# Mutating a minibinder against ribonuclease VapC

The target is ribonuclease VapC from unclassified Lachnospiraceae.

Target sequence: MTLLADTNVFIKLEKGSKEEKAFIKSIMSKNDVVVCGVVRAELVHGARSEKNRREMQDFLDLFRPLDLESADWRTLGDQLYQYRTGGFTVPFTDAAIASIRMKYGIPVWANDRHFDMMKSVIPSLTVYRTEDLLTQ

Starting binder: SEPWPEEVARDLRERFDAELAAAGSRAERRAVIERFIRKAKAFMKLYFGDILFGGDASEYESDDPALLQRFRDFLAELERKLAEVLA

Nothing here is measured: all structures and effects on binding are computed predictions.

## The binder's two helices

Q: Binder Ala42, in helix 2, packs on target Asp58 and Phe59. Does A42R reduce predicted affinity relative to the starting design, our reference?

A: Yes, affinity seems to decrease. The model cannot place the mutant confidently. Arginine might pair with target Asp58, but is probably too long for this spot.

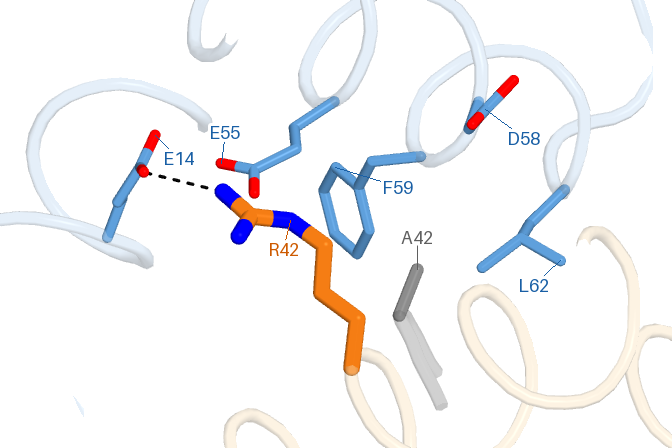
A42R near target Asp58, Phe59 and Leu62, with the old side chain gray, the new one orange and target residues blue. Throughout, dashed lines are the polar contacts of just the one model drawn; only those that persist from model to model count as bonds in the text.

Q: Next door, binder Phe43 rests on target Leu62. Verdict on F43W?

A: Detrimental, by prediction. No reliable binding mode emerges. Tryptophan keeps the aromatic character, so its extra bulk may be the problem.

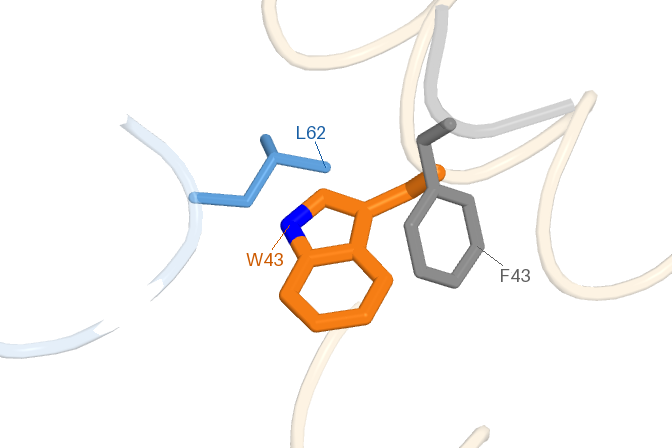
F43W beside target Leu62.

Q: Binder Leu12 (helix 1) and Phe43 both touch target Leu62. Binder Leu46 (helix 2) packs on target Leu13 and Phe59, and its backbone hydrogen-bonds to target Lys25. What happens with L12M, F43R and L46M together?

A: Predicted binding decreases, and the mutant's position is uncertain. A charge against a leucine could be costly, but no single mutation can be blamed.

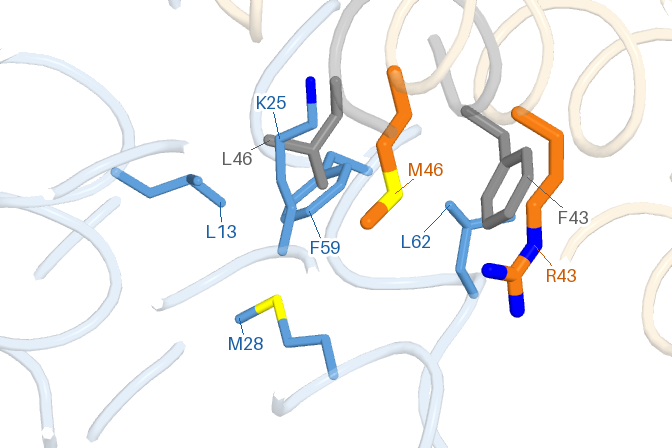
L46M and F43R among target Leu13, Lys25, Met28, Phe59 and Leu62.

Q: Binder Pro5, early in helix 1, lies against target Ser29. Is the P5L mutant expected to bind less well than the reference?

A: Yes, less well. There is no dependable complex to inspect, though proline's rigidity may help shape the start of the helix. The starting design remains the reference.

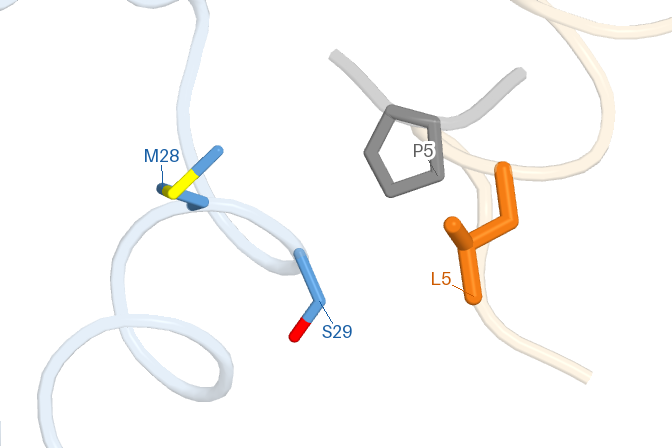
P5L beside target Met28 and Ser29.

## Helix 2 and the loop that follows

Q: Binder Leu52, in the loop, only grazes target Glu14. Is L52A a good or bad idea for binding?

A: A good idea: predicted affinity rises. Ala52 packs on target Glu14, and the binder's backbone gains hydrogen bonds from Phe53 to target Glu14 and Asn52, and from Gly54 to target Glu55. The smaller side chain may let the loop settle closer in this arrangement. The mutant becomes the reference.

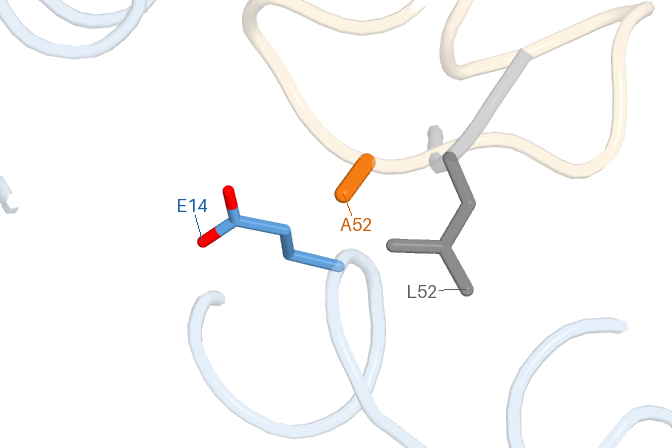
L52A beside target Glu14, with the old binder laid onto the new pose.

Q: Binder Tyr47, late in helix 2, packs on target Lys25 and hydrogen-bonds to it through the backbone. Is Y47W worth pursuing?

A: Yes, it is predicted to bind better. Trp47 keeps both contacts and also reaches target Met28, so the larger ring probably covers more nonpolar surface. Binder Asp50 switches its salt bridge from target Lys21 to Lys25, while binder Trp4 and Phe43 gain packing on target Leu62 and Phe59, respectively. Y47W is carried forward.

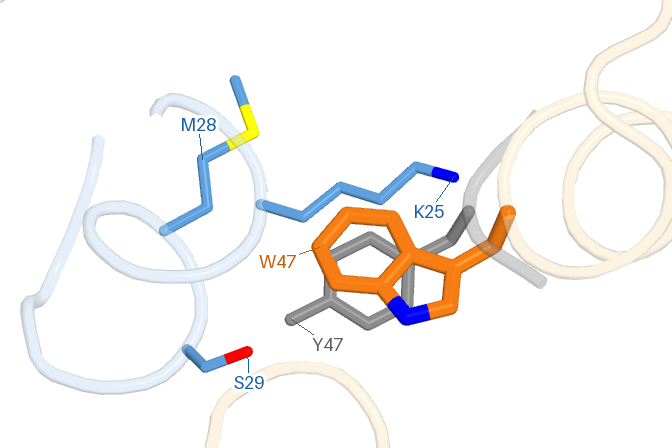
Y47W with target Lys25, Met28 and Ser29.

Q: In this reference, binder Ala42 still sits on target Asp58 and Phe59. Does A42R reduce predicted affinity here?

A: Yes, affinity seems to fall sharply, and again no trustworthy complex forms. Seeing a loss in two backgrounds strengthens the inference that arginine does not fit.

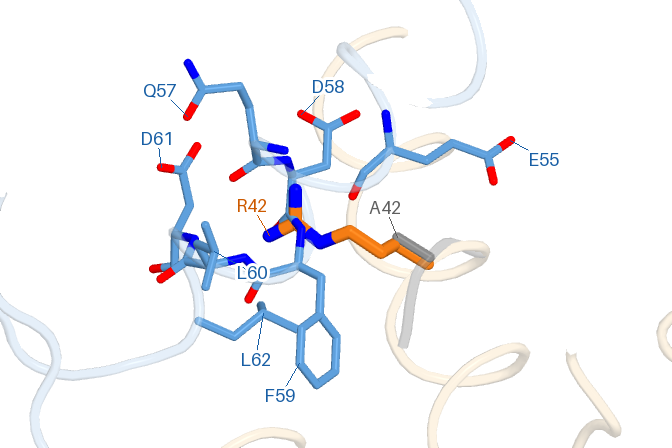
A42R near target Glu55, Asp58, Phe59 and Leu62, with the mutant laid onto the earlier design's pose.

Q: Binder Leu46 now packs on target Leu13, Glu14 and Phe59. Verdict on L46F?

A: Beneficial, in the model. Phe46 contacts target Glu14, Glu55, Met56 and Phe59, and a broad ring plausibly fills this partly hydrophobic surface better. Binder Asp63 gains a salt bridge to target Lys25, while binder Leu12, Arg38 and Lys39 lose their respective contacts with target Leu62, Arg54 and Asp61. L46F joins the reference.

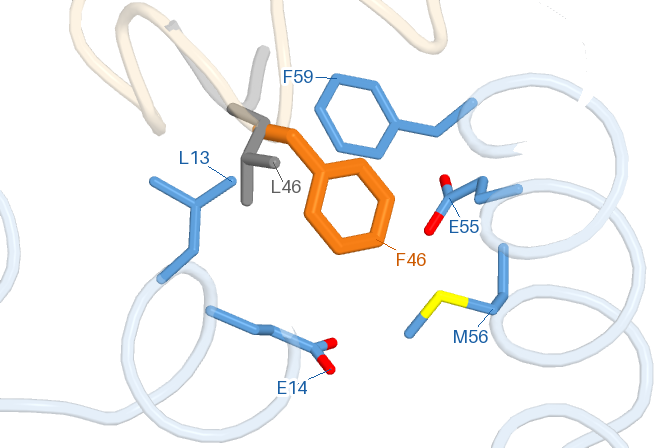
L46F among target Leu13, Glu14, Glu55, Met56 and Phe59.

Q: Binder Arg38, in helix 2, just brushes target Asp58. What happens to binding if we introduce R38N?

A: Predicted binding stays put. Asn38 makes equally faint contact, so there is probably little to lose here. Binder Asp63 gives up its salt bridge to target Lys25 without evident cost. The reference keeps arginine.

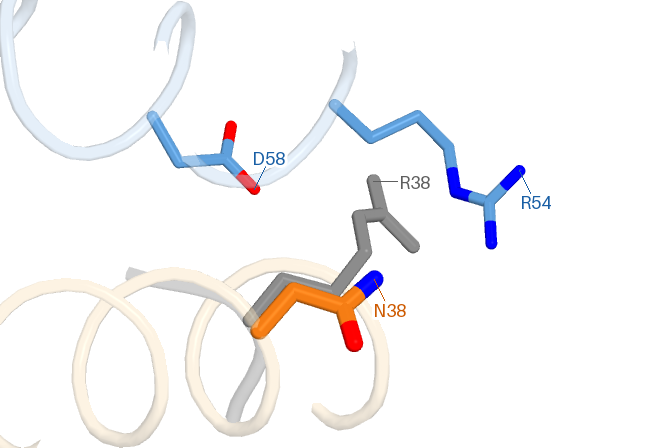
R38N near target Arg54 and Asp58.

Q: Binder Ala31, earlier in helix 2, has no lasting contact with the target. Is the A31E mutant expected to bind less well?

A: No, about as well. Glu31 also stays clear of the target, which probably explains why the charge matters little. It is not adopted.

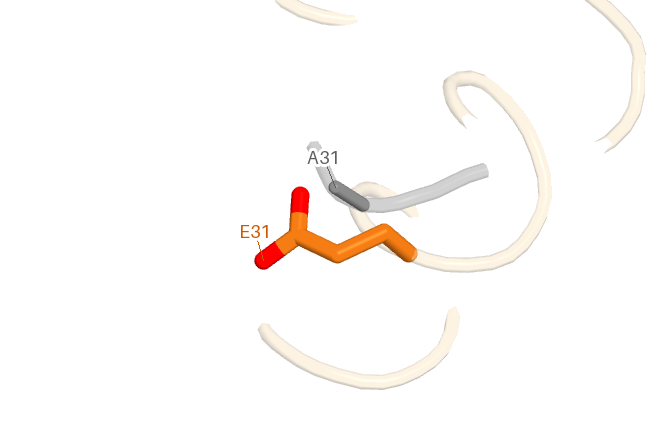
A31E, with no target residue close enough to draw.

## The N-terminal region and the face of helix 2

Q: Binder Trp4, in helix 1, packs on target Met28, Ser29, Phe59, Leu62 and Phe63, and shares a backbone hydrogen bond with that serine. Is W4F a good or bad idea?

A: A bad idea here: predicted binding drops steeply. Phe4 retains only target Met28 and Phe63. New contacts elsewhere, including binder Leu12 on target Leu62 and binder Lys39 with target Asp61, do not compensate. In this pose, the smaller ring seems unable to span the patch. Trp4 stays.

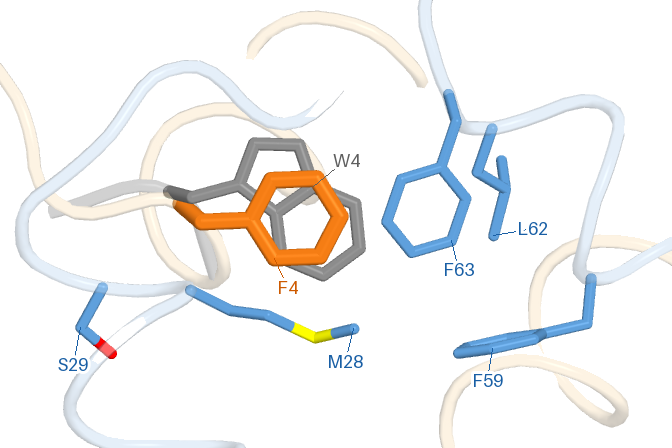
W4F with target Met28, Ser29, Phe59, Leu62 and Phe63.

Q: Binder Ser1, at the terminus, and Glu7, in helix 1, make no stable target contacts, and binder Lys39, in helix 2, hardly reaches target Asp61. Is combining S1M, E7Y and K39L worth pursuing?

A: Yes, the mutant is predicted to bind better, in a shifted pose. Binder Met1 packs on target Met1 and Asp32, Tyr7 on target Phe63 and Arg64, and Leu39 on target Asp58 and Leu62. Binder Trp4 leaves target Phe59 and trades its backbone bond to target Ser29 for bonds to Met28 and Asn31. Added packing is the likely benefit, though each mutation's share is unknown. All three enter the reference.

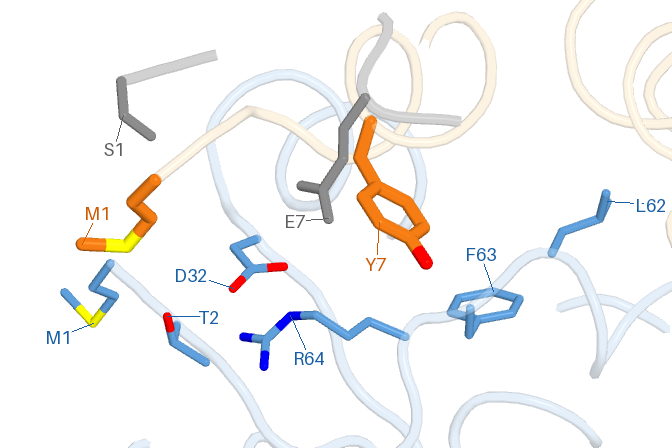
S1M and E7Y near target Met1, Asp32, Phe63 and Arg64, with the old binder laid onto the new pose.

Q: Three binder residues touch the target only lightly: terminal Glu2 at target Asn31 and Asp32, Ala42 at target Asp58 and Leu62, and loop residue Gly55 at target Glu55. Do E2L, A42W and G55H together reduce predicted affinity?

A: Yes, affinity seems to decrease. Leu2 remains marginal and His55 makes no steady contact. Trp42 packs on target Phe59 and Leu62, but the links from binder Trp4, Lys45 and Trp47 to target Leu62, Glu55 and Lys25, respectively, are disrupted. Crowding at position 42 would fit the arginine results, though this mutant does not isolate it.

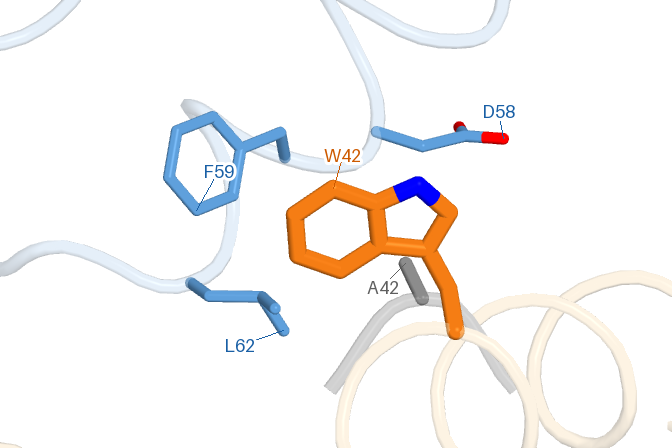
A42W against target Asp58, Phe59 and Leu62.

Q: Binder Leu39 packs on target Asp58 and Leu62. Verdict on L39D?

A: Detrimental, the model predicts. Asp39 scarcely meets target Leu62. Binder Arg15 and Arg35 lose their bonds to target Asp61, and binder Tyr7 leaves target Phe63. A short, negative side chain probably packs poorly here and is repelled by the target's two aspartates.

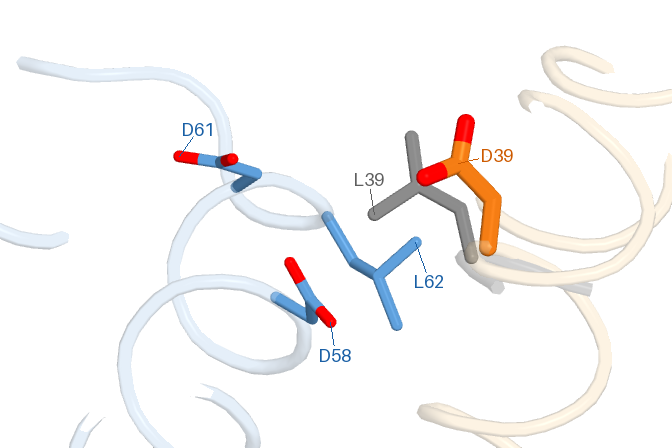
L39D near target Asp58, Asp61 and Leu62.

Q: Binder Trp4 now packs on target Met28, Leu62 and Phe63, and hydrogen-bonds to the backbone of target Met28, Asn31 and Leu62. Binder Leu39 packs on target Asp58 and Leu62, which binder Ala42 only skims. What happens with W4H, L39W and A42V?

A: Predicted binding decreases greatly, and the pose moves. Trp39 and Val42 both pack around target Asp58, but His4 has no persistent contact, and binder Met1 and Tyr7 lose packing too. The N-terminal grip appears to give way, whether from the smaller, more polar histidine, the added bulk on helix 2, or both.

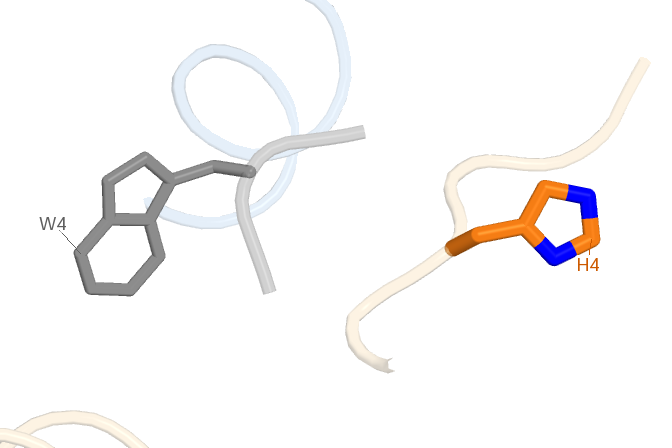
W4H, with the old binder laid onto the new pose and no target residue close enough to draw.

## Across the interface, from helix 1 to the loop

Q: Binder Leu39 lies on target Asp58 and Leu62. In the binder's loop, Ala52 packs on target Leu13 and Phe59, and Gly54's backbone hydrogen-bonds to target Glu55. Is a mutant with L39D, A52L and G54Y expected to bind less well?

A: Yes, less well. Leu52 adds contact with target Glu14, but Tyr54 loses the hydrogen bond and Asp39 barely reaches target Leu62. Binder Arg15, Arg35 and Arg38 lose their bonds to the target's Asp58 and Asp61 pair. L39D alone already lowers predicted binding, so the loop mutations' effects are unclear.

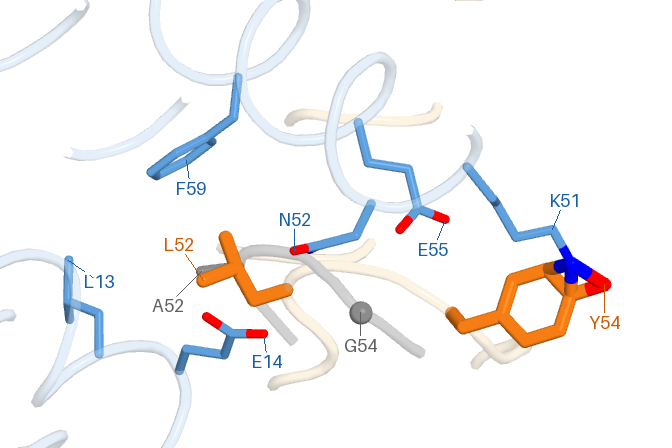
A52L and G54Y near target Leu13, Glu14, Glu55 and Phe59.

Q: Binder Trp4 packs on target Met28, Leu62 and Phe63, with hydrogen bonds to the nearby target backbone. Is W4F a good or bad idea in this reference?

A: Neither, really: predicted binding holds steady. Phe4 keeps that packing and the backbone bonds to target Met28 and Asn31. The hydrogen bond to target Leu62 disappears, as does binder Leu12's packing there. The shifted pose and added contacts may explain why a mutation that was so costly earlier is now tolerated. The reference keeps Trp4.

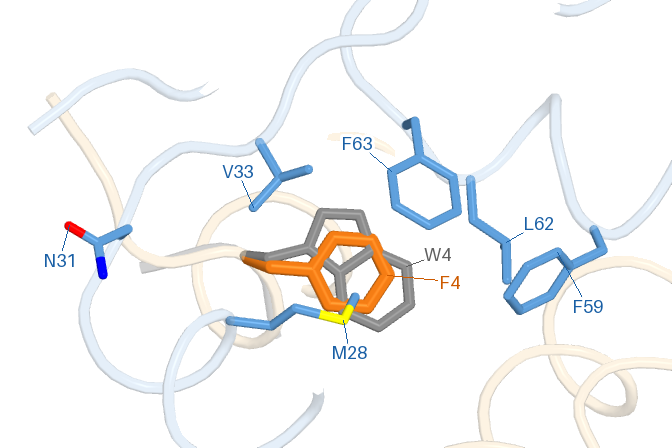
W4F among target Met28, Asn31, Leu62 and Phe63.

Q: Binder Ala42 sits at the edge of contact with target Asp58 and Leu62. Is A42S worth pursuing?

A: Not for binding, which is predicted to be about unchanged. Ser42 lightly touches the same residues and target Phe59. Its small size probably lets it fit where arginine does not. Alanine stays.

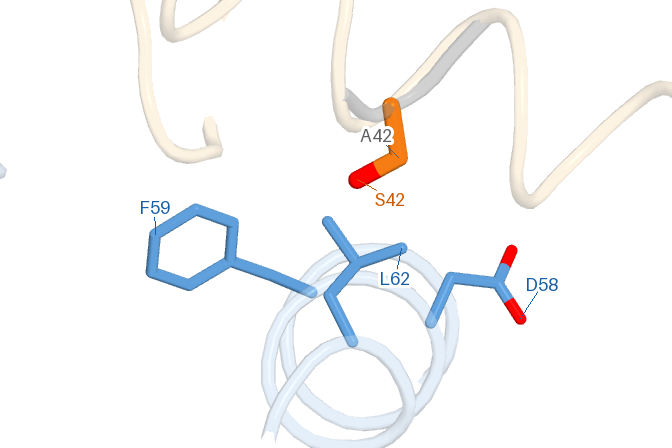
A42S near target Asp58, Phe59 and Leu62.

Q: Binder Val8, in helix 1, packs on target Leu62, binder Leu39 on target Asp58 and Leu62, and binder Ala52 on target Leu13 and Phe59. Do V8S, L39K and A52L together reduce predicted affinity?

A: No, affinity seems steady. Ser8 hydrogen-bonds to the backbone of target Leu62, Lys39 forms salt bridges with target Asp58 and Asp61, and Leu52 adds target Glu14. Binder Arg35 loses target Asp61, and binder Phe53 loses target Phe59. New polar contacts may offset lost packing. The reference is unchanged.

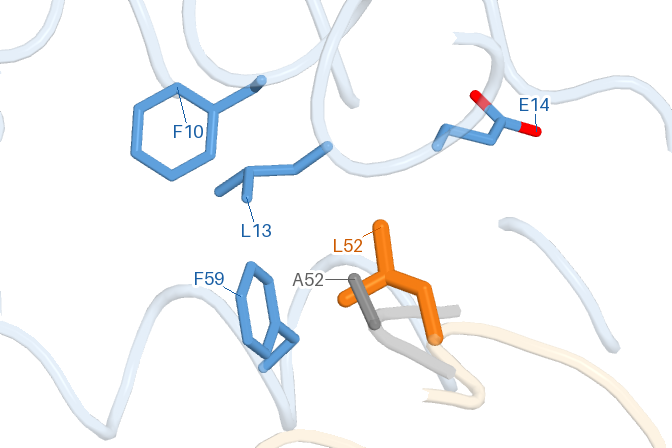
A52L among target Phe10, Leu13, Glu14 and Phe59.

## The whole interface

The best design carries S1M, E7Y, K39L, L46F, Y47W and L52A. It is predicted to bind far better than the starting design, with a confidently modelled interface.

Final binder: MEPWPEYVARDLRERFDAELAAAGSRAERRAVIERFIRLAKAFMKFWFGDIAFGGDASEYESDDPALLQRFRDFLAELERKLAEVLA

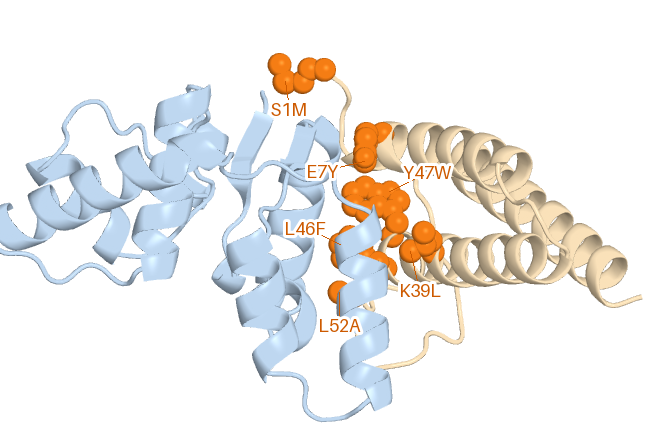
The final complex, with the target pale blue, the binder pale orange and side chains that differ from the start as orange spheres.

The predictions favor aromatic coverage of the target's hydrophobic surface. Binder position 4 suits tryptophan, against target Met28, Leu62 and Phe63, with phenylalanine tolerated in the final setting. Binder Phe46 covers target Leu13, Met28 and Phe59, Trp47 lies on target Lys25 and Met28, and Phe43 rests on target Leu62. Binder Met1, Tyr7 and Leu39 extend the packing and are favored as a group.

In the binder's loop, alanine is favored at position 52, although leucine is tolerated in one later combination. Beside it, Phe53 packs on target Met56 and Phe59, and Gly54 offers a backbone hydrogen bond. Binder Arg35, Arg38 and Lys45 complement target Asp61, Asp58 and Glu55, respectively, while binder Asp50 pairs with target Lys25.

The predictions favor keeping binder position 42 small, as alanine or serine, and position 39 hydrophobic or possibly positive. They argue against arginine at 42, aspartate at 39 and, at least in the starting design, tryptophan at 43 or leucine in place of Pro5.